# Antibody substitutions against a Streptomyces DUF1932 protein

The target is a DUF1932 domain-containing protein from Streptomyces goshikiensis, possibly just one domain of it. The site is mostly helical, mixing acidic and basic side chains with aromatic and aliphatic ones.

Target sequence: MLGTQAMASSILSDPGYLPSVAARAWRWAPEMKDIAETLRAAGLPADMAEAAVAVMSRWEGDKDQYDLELTDVLSHLRSQSD

Starting antibody Fv: VH: QVQLVQSGAEVKKPGASVKVSCKASGYTFTGHGIVWVRQAPGQGLEWMGDLRVRRDDAFYSENFKGRVTMTRDTSTSTVYMELSSLRSEDTAVYYCARRLPFLEIYDHWGQGTLVTVSS VL: DIQMTQSPSSLSASVGDRVTITCQASQDVIYELSWYQQKPGKAPKLLIYYASNLEDGVPSRFSGSGSGQDYTLTISSLQPEDFATYYCLQTLRLPATFGQGTKLEIK

Here is the predicted structure of the unmutated complex.
């Protein structure tokens, strides 16, 4: 219990975590899009899956760039993709 | 009840190709990826590549780029791994494994297929 | 590519012993690390995913820990069925890479 809470806290406070998500988004976004299409075809809500695709797609240019700063990857979510 | 059943052992000569099949059952075939991992006799595990089954596209380890092709047939729920220009060091057991969406977690494995490359 | 180095390469232990196997990555893998068990002639079996999560059906004597570049698999009280080869796998970067394996033998 304490270990689980500490681990979750460490991941969120790790400045390398969010950049690593951006660097990997190219791997995940297509599969999330496939999940959203499956949910829609079944008549189930796809809203969360589509939101995840939208965010991950803004990081397509960050593919395999694990060394970006947190501020850089956050800035890639802004303005021009909207 | 998830099962991955692979094709039988093969003996090949250097320079030939081999195509190993992996038939999936017990889950929605296009809802997961399939990875291929091999193991030479007495050696460790070597990651070969990851097939996104729904999209029918793959990411290959550079060690095999140009020699390996991974495909699937949704009508039979089967994935294939073809390795060309075989060498004696390609003698190994070849495994398929089911990969969770997004995650490289391999929760179910095929039984393995021994491919022997000898003159 | 991320290189994974396991220690020790082989280990002899007795039933009831506490066993620790380590895996060191050449760079931070941010908990994207899993552990697999393989018995002779069998496919690998998932034990631990995301560094510390126990796969369903895996005995609670197995545990995983670590962060950054250094991860550990622990068997708290070794059982006869635990004699196998253990592999870590990093999945932060593709290609995913296995450690070279740790062979655990009965003493």
């Amino acid at each position: 219990m304490l270990g689980t809470q500490a681990m979750a806290s460490s991941i969120l406070s790790d400045p390398g975590y969010l950049p690593s998500v951006a660097a990997r988004a190219w791997r995940w976004a297509p599969e999330m899009k496939d999940i959203a299409e499956t949910l829609r075809a079944a008549g189930l809500p796809a809203d969360m899956a589509e939101a995840a695709v939208a965010v991950m797609s803004r990081w397509e240019g960050d593919k395999d760039q694990y060394d970006l700063e947190l501020t850089d990857v956050l800035s890639h979510l802004r303005s021009q993709s909207d | 009840q998830v099962q991955l059943v692979q094709s039988g052992a093969e003996v090949k000569k250097p320079g030939a190709s081999v195509k190993v099949s992996c038939k999936a059952s017990g889950y929605t075939f296009t809802g997961h990826g399939i990875v291929w991992v091999r193991q030479a006799p007495g050696q460790g595990l070597e990651w070969m590549g990851d097939l996104r089954v729904r999209r029918d596209d793959a990411f290959y380890s550079e060690n095999f780029k140009g020699r390996v092709t991974m495909t699937r047939d949704t009508s039979t729920s089967t994935v294939y791994m073809e390795l060309s220009s075989l060498r004696s060091e390609d003698t190994a057991v070849y495994y398929c494994a089911r990969r969770l969406p997004f995650l490289e977690i391999y929760d179910h494995w095929g039984q393995g297929t021994l491919v022997t490359v000898s003159s | 590519d991320i290189q994974m180095t396991q220690s020790p390469s082989s280990l002899s232990a007795s039933v009831g012993d506490r066993v620790t196997i380590t895996c060191q990555a050449s760079q931070d893998v941010i908990y994207e690390l899993s552990w697999y068990q393989q018995k002779p002639g069998k496919a690998p079996k998932l034990l631990i995913y995301y560094a510390s999560n126990l796969e369903d059906g895996v005995p609670s004597r197995f545990s995983g820990s670590g962060s950054g570049q250094d991860y550990t698999l622990t068997i708290s009280s070794l059982q006869p069925e635990d004699f196998a080869t253990y592999y870590c796998l990093q999945t932060l970067r593709l290609p995913a890479t296995f450690g070279q394996g740790t062979k655990l033998e009965i003493k």

Residues are numbered sequentially along each chain. The heavy chain faces the target's W26 to T38 stretch, including acidic E31, D34 and E37, while the light chain meets target M7, I11, R24, R27 and Y66. All structures and binding outcomes here are computed, not measured. Each design is built on and compared with the best so far, called the working design.

## Light-chain S52→D

Light-chain S52, in CDR-L2, has no stable contact with the target. What is the expected affinity change for S52→D?

None to speak of. Aspartate also finds no partner, and light-chain Y50 leaves target I11 at no apparent cost. Serine stays.

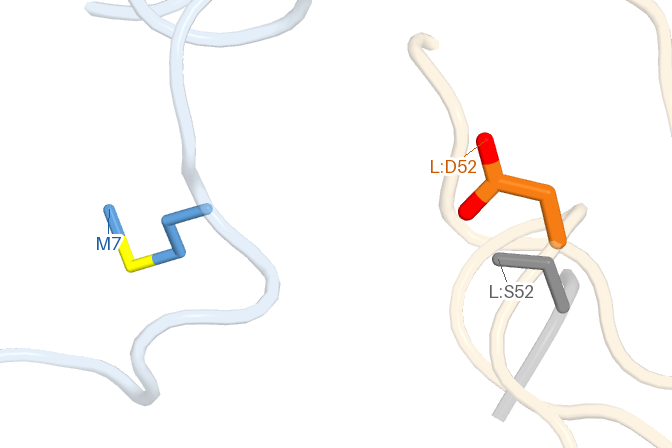
Light-chain S52→D near target M7, with the old side chain gray, the new one orange and target residues blue. Each close-up shows one of several predicted models, with close polar atoms joined by dashes; the text counts only contacts that most of the models share.

## Light-chain R93→K

Light-chain R93, in CDR-L3, rests against target Y66. What does R93→K do to the predicted strength of the complex?

Nothing notable, and it is not adopted. Lysine, also long and positive, still meets Y66. Heavy-chain P101 gains contact with target I35, while light-chain T91 loses its backbone hydrogen bond to target R27.

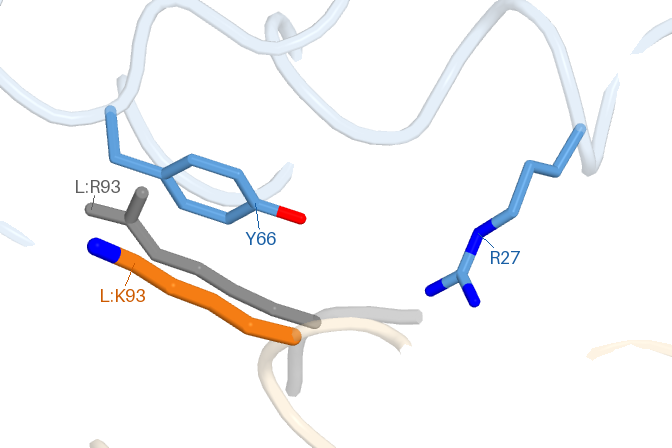
Light-chain R93→K with target R27 and Y66.

## Heavy-chain R99→K + light-chain L92→W

Heavy-chain R99, in CDR-H3, forms a salt bridge with target E31. Light-chain L92 touches target R24 and Y66, and its backbone hydrogen-bonds to R27 and Y66. How is R99→K + L92→W expected to bind relative to the working design?

Likely less well, so both are dropped. The model cannot place this antibody reliably, so contacts offer no explanation, and neither substitution can be blamed alone.

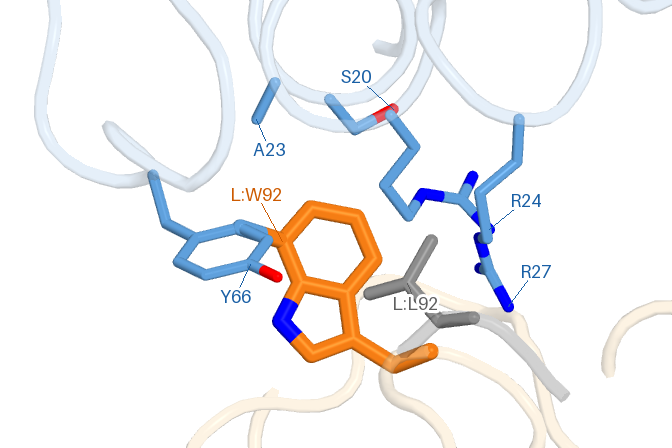
Light-chain L92→W with target R24, R27 and Y66.

## Light-chain Y31→R + S52→D

Light-chain Y31, in CDR-L1, lies against target M7, while S52 has no regular partner. What is the expected affinity change for Y31→R + S52→D?

Little or none, and neither is kept. Arginine trades M7 for packing and a hydrogen bond with target Y17. Heavy-chain P101 and F102 pick up target I35 and A8, respectively, but light-chain T91 loses its bond to target R27. Gains and losses may cancel.

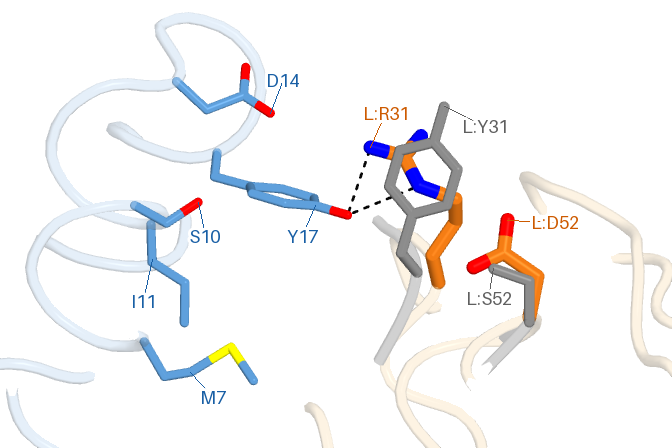
Light-chain Y31→R + S52→D with target M7, I11 and Y17.

## Light-chain D28→S

Light-chain D28, in CDR-L1, sits near another negative charge, target D14. What does D28→S do to the modelled strength of the complex?

Nothing notable, so aspartate remains. Serine removes the like-charge pairing but makes no lasting contact, and light-chain T91's bond to target R27 disappears. The repulsion may be mild.

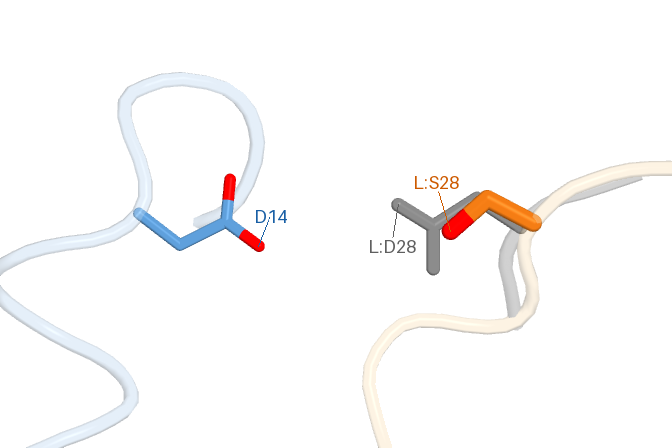
Light-chain D28→S beside target D14.

## Light-chain S52→P + R93→K

Light-chain S52 does not engage the target, and R93 touches target Y66. How should predicted binding of S52→P + R93→K compare with the working design?

It is likely comparable, and the pair is set aside. Lysine keeps Y66 and proline reaches target M7, while light-chain Y50 loses target I11, plausibly an even exchange.

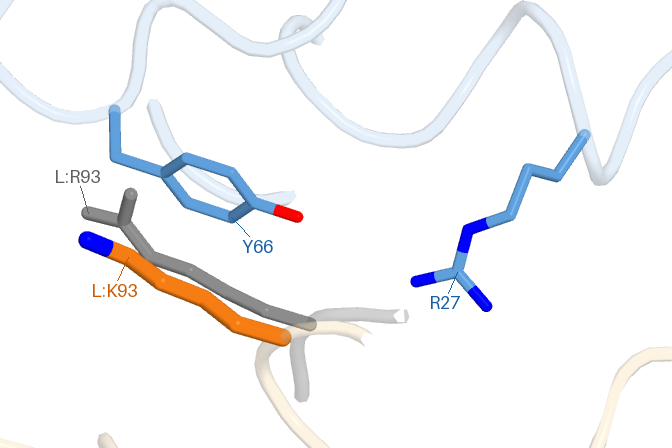
Light-chain R93→K beside target R27 and Y66.

## Light-chain S52→A

S52→A removes the hydroxyl from this unengaged light-chain serine. What affinity change is expected?

None of note, so serine stays. Alanine makes no persistent contact, though light-chain N53 gains a hydrogen bond to target T4. Position 52 seems peripheral enough to tolerate varied chemistry.

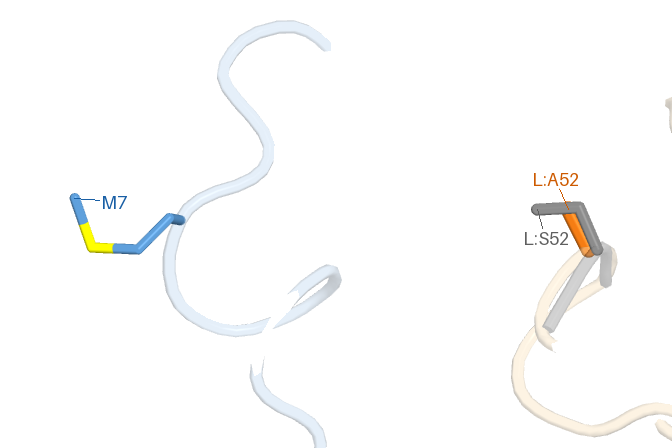
Light-chain S52→A near target M7.

## Light-chain L92→F + L94→F

In CDR-L3, light-chain L92 lies against target R24 and Y66, and L94 against target R27. What does L92→F + L94→F do to the predicted strength of the complex?

It strengthens it, and this becomes the working design. F92 keeps the earlier packing and backbone hydrogen bonds and adds target S20. F94 keeps R27 and adds target W26. Flat rings probably suit this surface of arginines and aromatics, although their separate contributions are unknown.

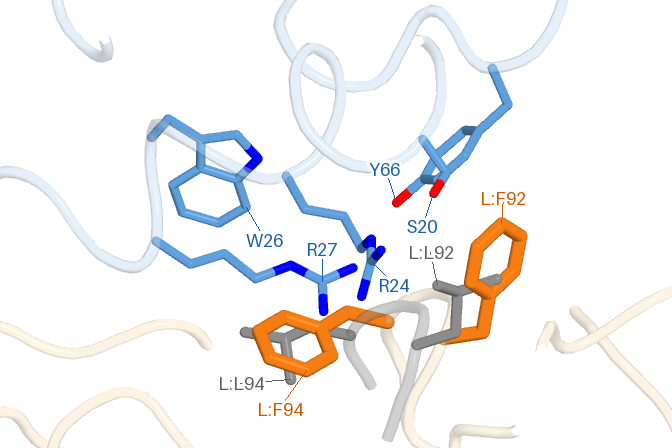
Light-chain L92→F + L94→F with target S20, R24, W26, R27 and Y66.

## Heavy-chain F102→M

Heavy-chain F102, in CDR-H3, nestles among target W28, E31, M32 and I35, with backbone hydrogen bonds to W28 and E31. What binding outcome is expected for F102→M relative to the working design?

Likely an improvement, and methionine is carried forward. It loses I35 and retains the rest, so contacts alone do not explain the gain. A flexible hydrophobic chain may fit here more comfortably than a rigid ring.

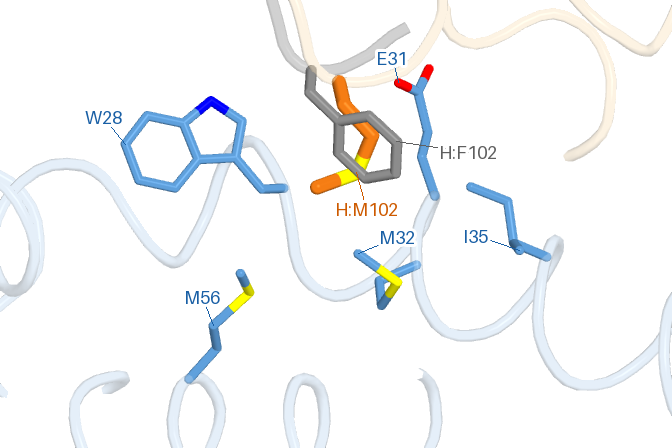
Heavy-chain F102→M with target W28, E31, M32 and I35.

## Heavy-chain R55→V

Heavy-chain R55, in CDR-H2, touches target P30, hydrogen-bonds to its backbone and forms a salt bridge with D34, though it lies near the target's positive K33. What is the expected affinity change for R55→V?

A decrease, so arginine stays. Valine keeps only the P30 packing. Heavy-chain R52 shifts from target P30 and E31 to W26, and heavy-chain R54 loses its bond to the target's D34 backbone. Arginine's polar contacts apparently outweigh any repulsion from K33.

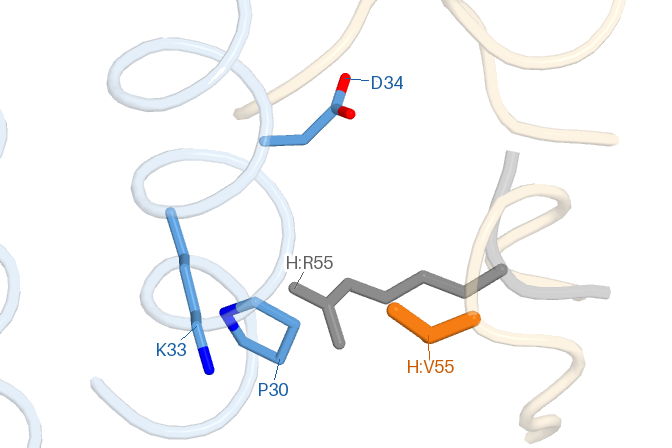
Heavy-chain R55→V with target P30, K33 and D34.

## Heavy-chain R55→M

R55→M puts a long, neutral side chain where heavy-chain arginine engages target P30 and D34. What does it do to the computed strength of the complex?

It weakens it and is discarded. Methionine touches target P30 and E31 but forms neither the salt bridge nor the hydrogen bond, and heavy-chain R52 and R54 lose the same contacts as with valine. Length seems no substitute for charge and hydrogen bonding.

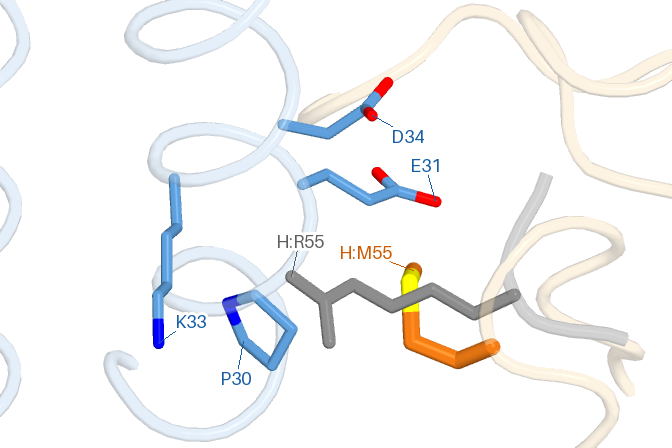
Heavy-chain R55→M with target P30, E31 and D34.

## Heavy-chain P101→R

Heavy-chain P101, in CDR-H3, only grazes target E31. How is P101→R expected to bind relative to the working design?

Likely better, and it joins the working design. Arginine lies against target E31 and I35. Its reach probably helps, and its charge may suit this acidic helix, although no salt bridge appears for it.

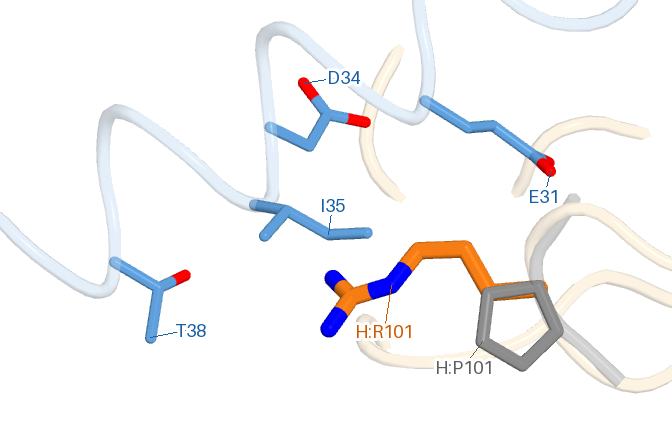
Heavy-chain P101→R with target E31, D34 and I35.

## Light-chain R93→N + F94→Y

Light-chain R93 contacts target Y66, and F94 covers target W26 and R27. What is the expected affinity change for R93→N + F94→Y?

A decrease, so neither is kept. Both positions retain their packing, N93 hydrogen-bonds to Y66, and heavy-chain E104 gains a salt bridge with R27. However, light-chain F92 loses its backbone bond to Y66. That loss, the missing charge or the added hydroxyl could be responsible.

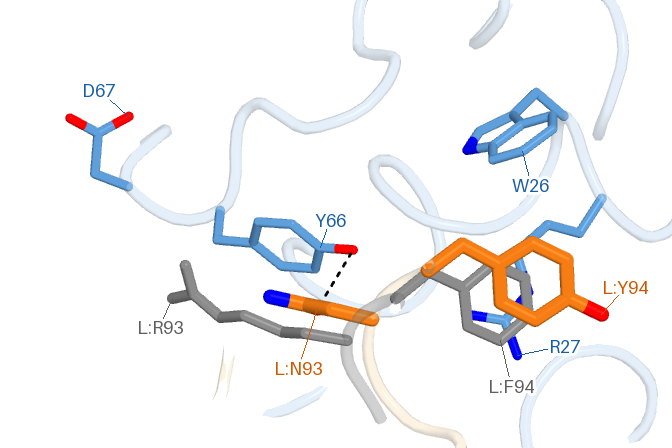
Light-chain R93→N + F94→Y with target W26, R27 and Y66.

## Light-chain R93→E

R93→E reverses the charge of the light-chain residue beside target Y66. What does it do to the predicted strength of the complex?

It weakens it, and arginine remains. Glutamate still touches Y66, so the cause may be electrostatic, perhaps involving nearby target D67.

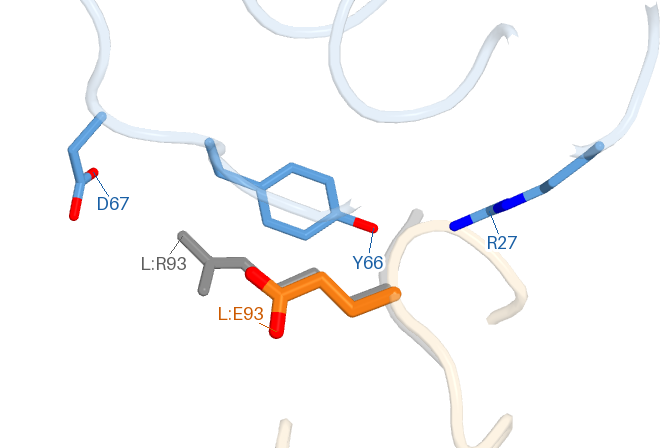
Light-chain R93→E with target R27, Y66 and D67.

## Heavy-chain M102→T

Heavy-chain M102 fits against target W28, E31 and M32, with a backbone hydrogen bond to E31. What binding outcome is expected for M102→T relative to the working design?

Likely a severe impairment, so methionine stays. Threonine preserves the E31 and M32 contacts but loses W28. Short, branched and polar, it probably cannot fill the space that methionine and phenylalanine occupy.

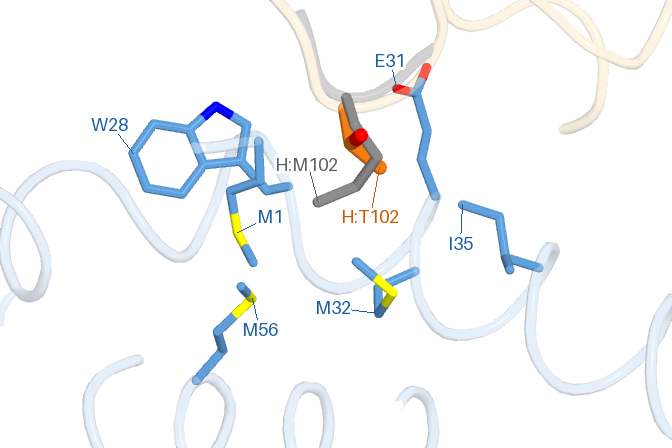
Heavy-chain M102→T with target W28, E31 and M32.

## Heavy-chain R52→Q

Heavy-chain R52, in CDR-H2, leans on target P30 and E31. What is the expected affinity change for R52→Q?

A decrease, and it is not adopted. Glutamine keeps E31 and hydrogen-bonds to the target's R27 backbone, but loses P30. That packing and a positive charge near E31 may be worth more than the new bond.

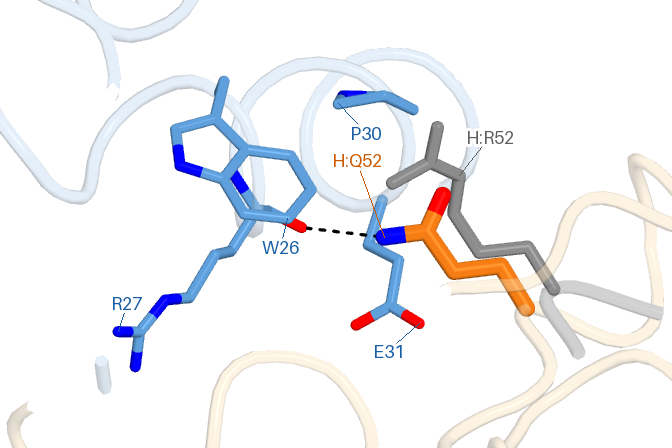
Heavy-chain R52→Q with target R27, P30 and E31.

## Light-chain R93→W

R93→W puts a bulky aromatic where light-chain arginine meets target Y66. What does it do to the modelled strength of the complex?

It weakens it greatly and is rejected. Tryptophan still touches Y66, so contacts leave the drop unexplained. Since only lysine has matched arginine, in an earlier working design, the position probably prefers a flexible, positive side chain.

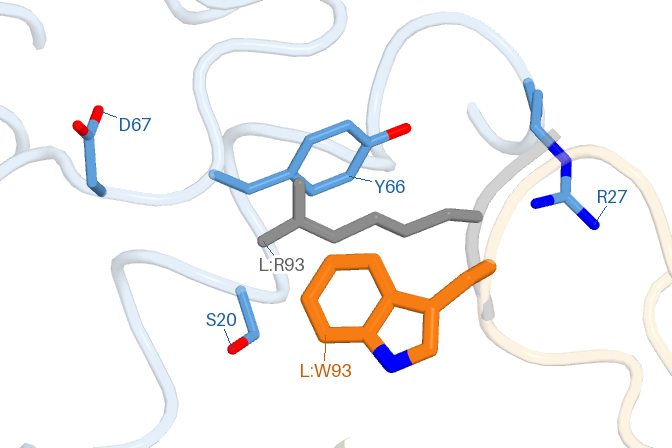
Light-chain R93→W with target R27, Y66 and D67.

## Light-chain N53→D

Light-chain N53, in CDR-L2, just brushes target G3 and T4. How is N53→D expected to bind relative to the working design?

Likely about as well, and asparagine stays. Aspartate has no stable target contact, suggesting there is little to lose at this edge.

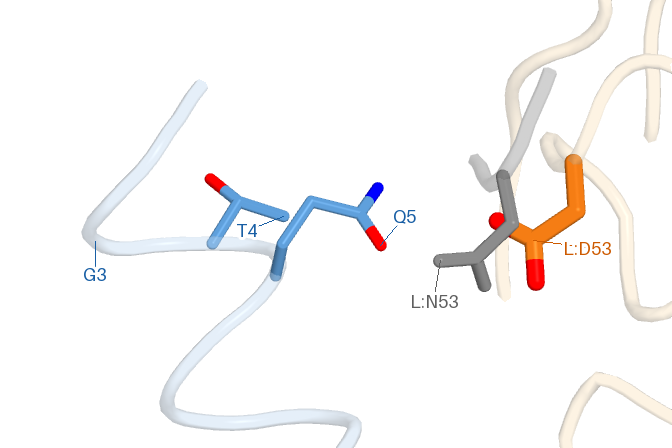
Light-chain N53→D with target G3, T4 and Q5.

## What this target wants from a binder

The best design combines light-chain L92→F + L94→F with heavy-chain F102→M + P101→R. It is predicted to bind far better than the start, with moderate confidence in the modelled interface.

Final sequence: VH: QVQLVQSGAEVKKPGASVKVSCKASGYTFTGHGIVWVRQAPGQGLEWMGDLRVRRDDAFYSENFKGRVTMTRDTSTSTVYMELSSLRSEDTAVYYCARRLRMLEIYDHWGQGTLVTVSS VL: DIQMTQSPSSLSASVGDRVTITCQASQDVIYELSWYQQKPGKAPKLLIYYASNLEDGVPSRFSGSGSGQDYTLTISSLQPEDFATYYCLQTFRFPATFGQGTKLEIK

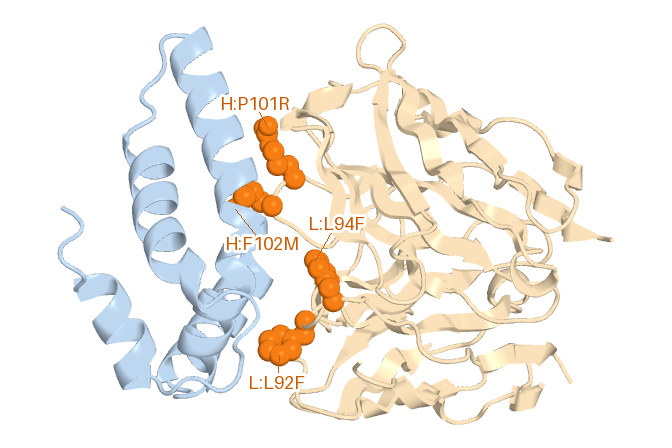
The final complex, with the target pale blue, the binder pale orange and substituted side chains as orange spheres.

The predictions favor positive charge along the target's acidic helix. Arginine beats the alternatives tried at heavy-chain 52, 55 and 101. Heavy-chain R54 and R99 also supply salt bridges, though neither is tested alone. Heavy-chain 102 appears to need a sizeable hydrophobic side chain that reaches target W28, with methionine preferred to phenylalanine.

On the light chain, the predictions favor phenylalanines together at 92 and 94, against target R24, W26, R27 and Y66, with a long, positive residue between them. The substitutions tried in CDR-L1 and CDR-L2 make little difference. The models argue against neutral replacements at heavy-chain 52 and 55, glutamate at light-chain 93 and, most strongly, threonine at heavy-chain 102 or tryptophan at light-chain 93.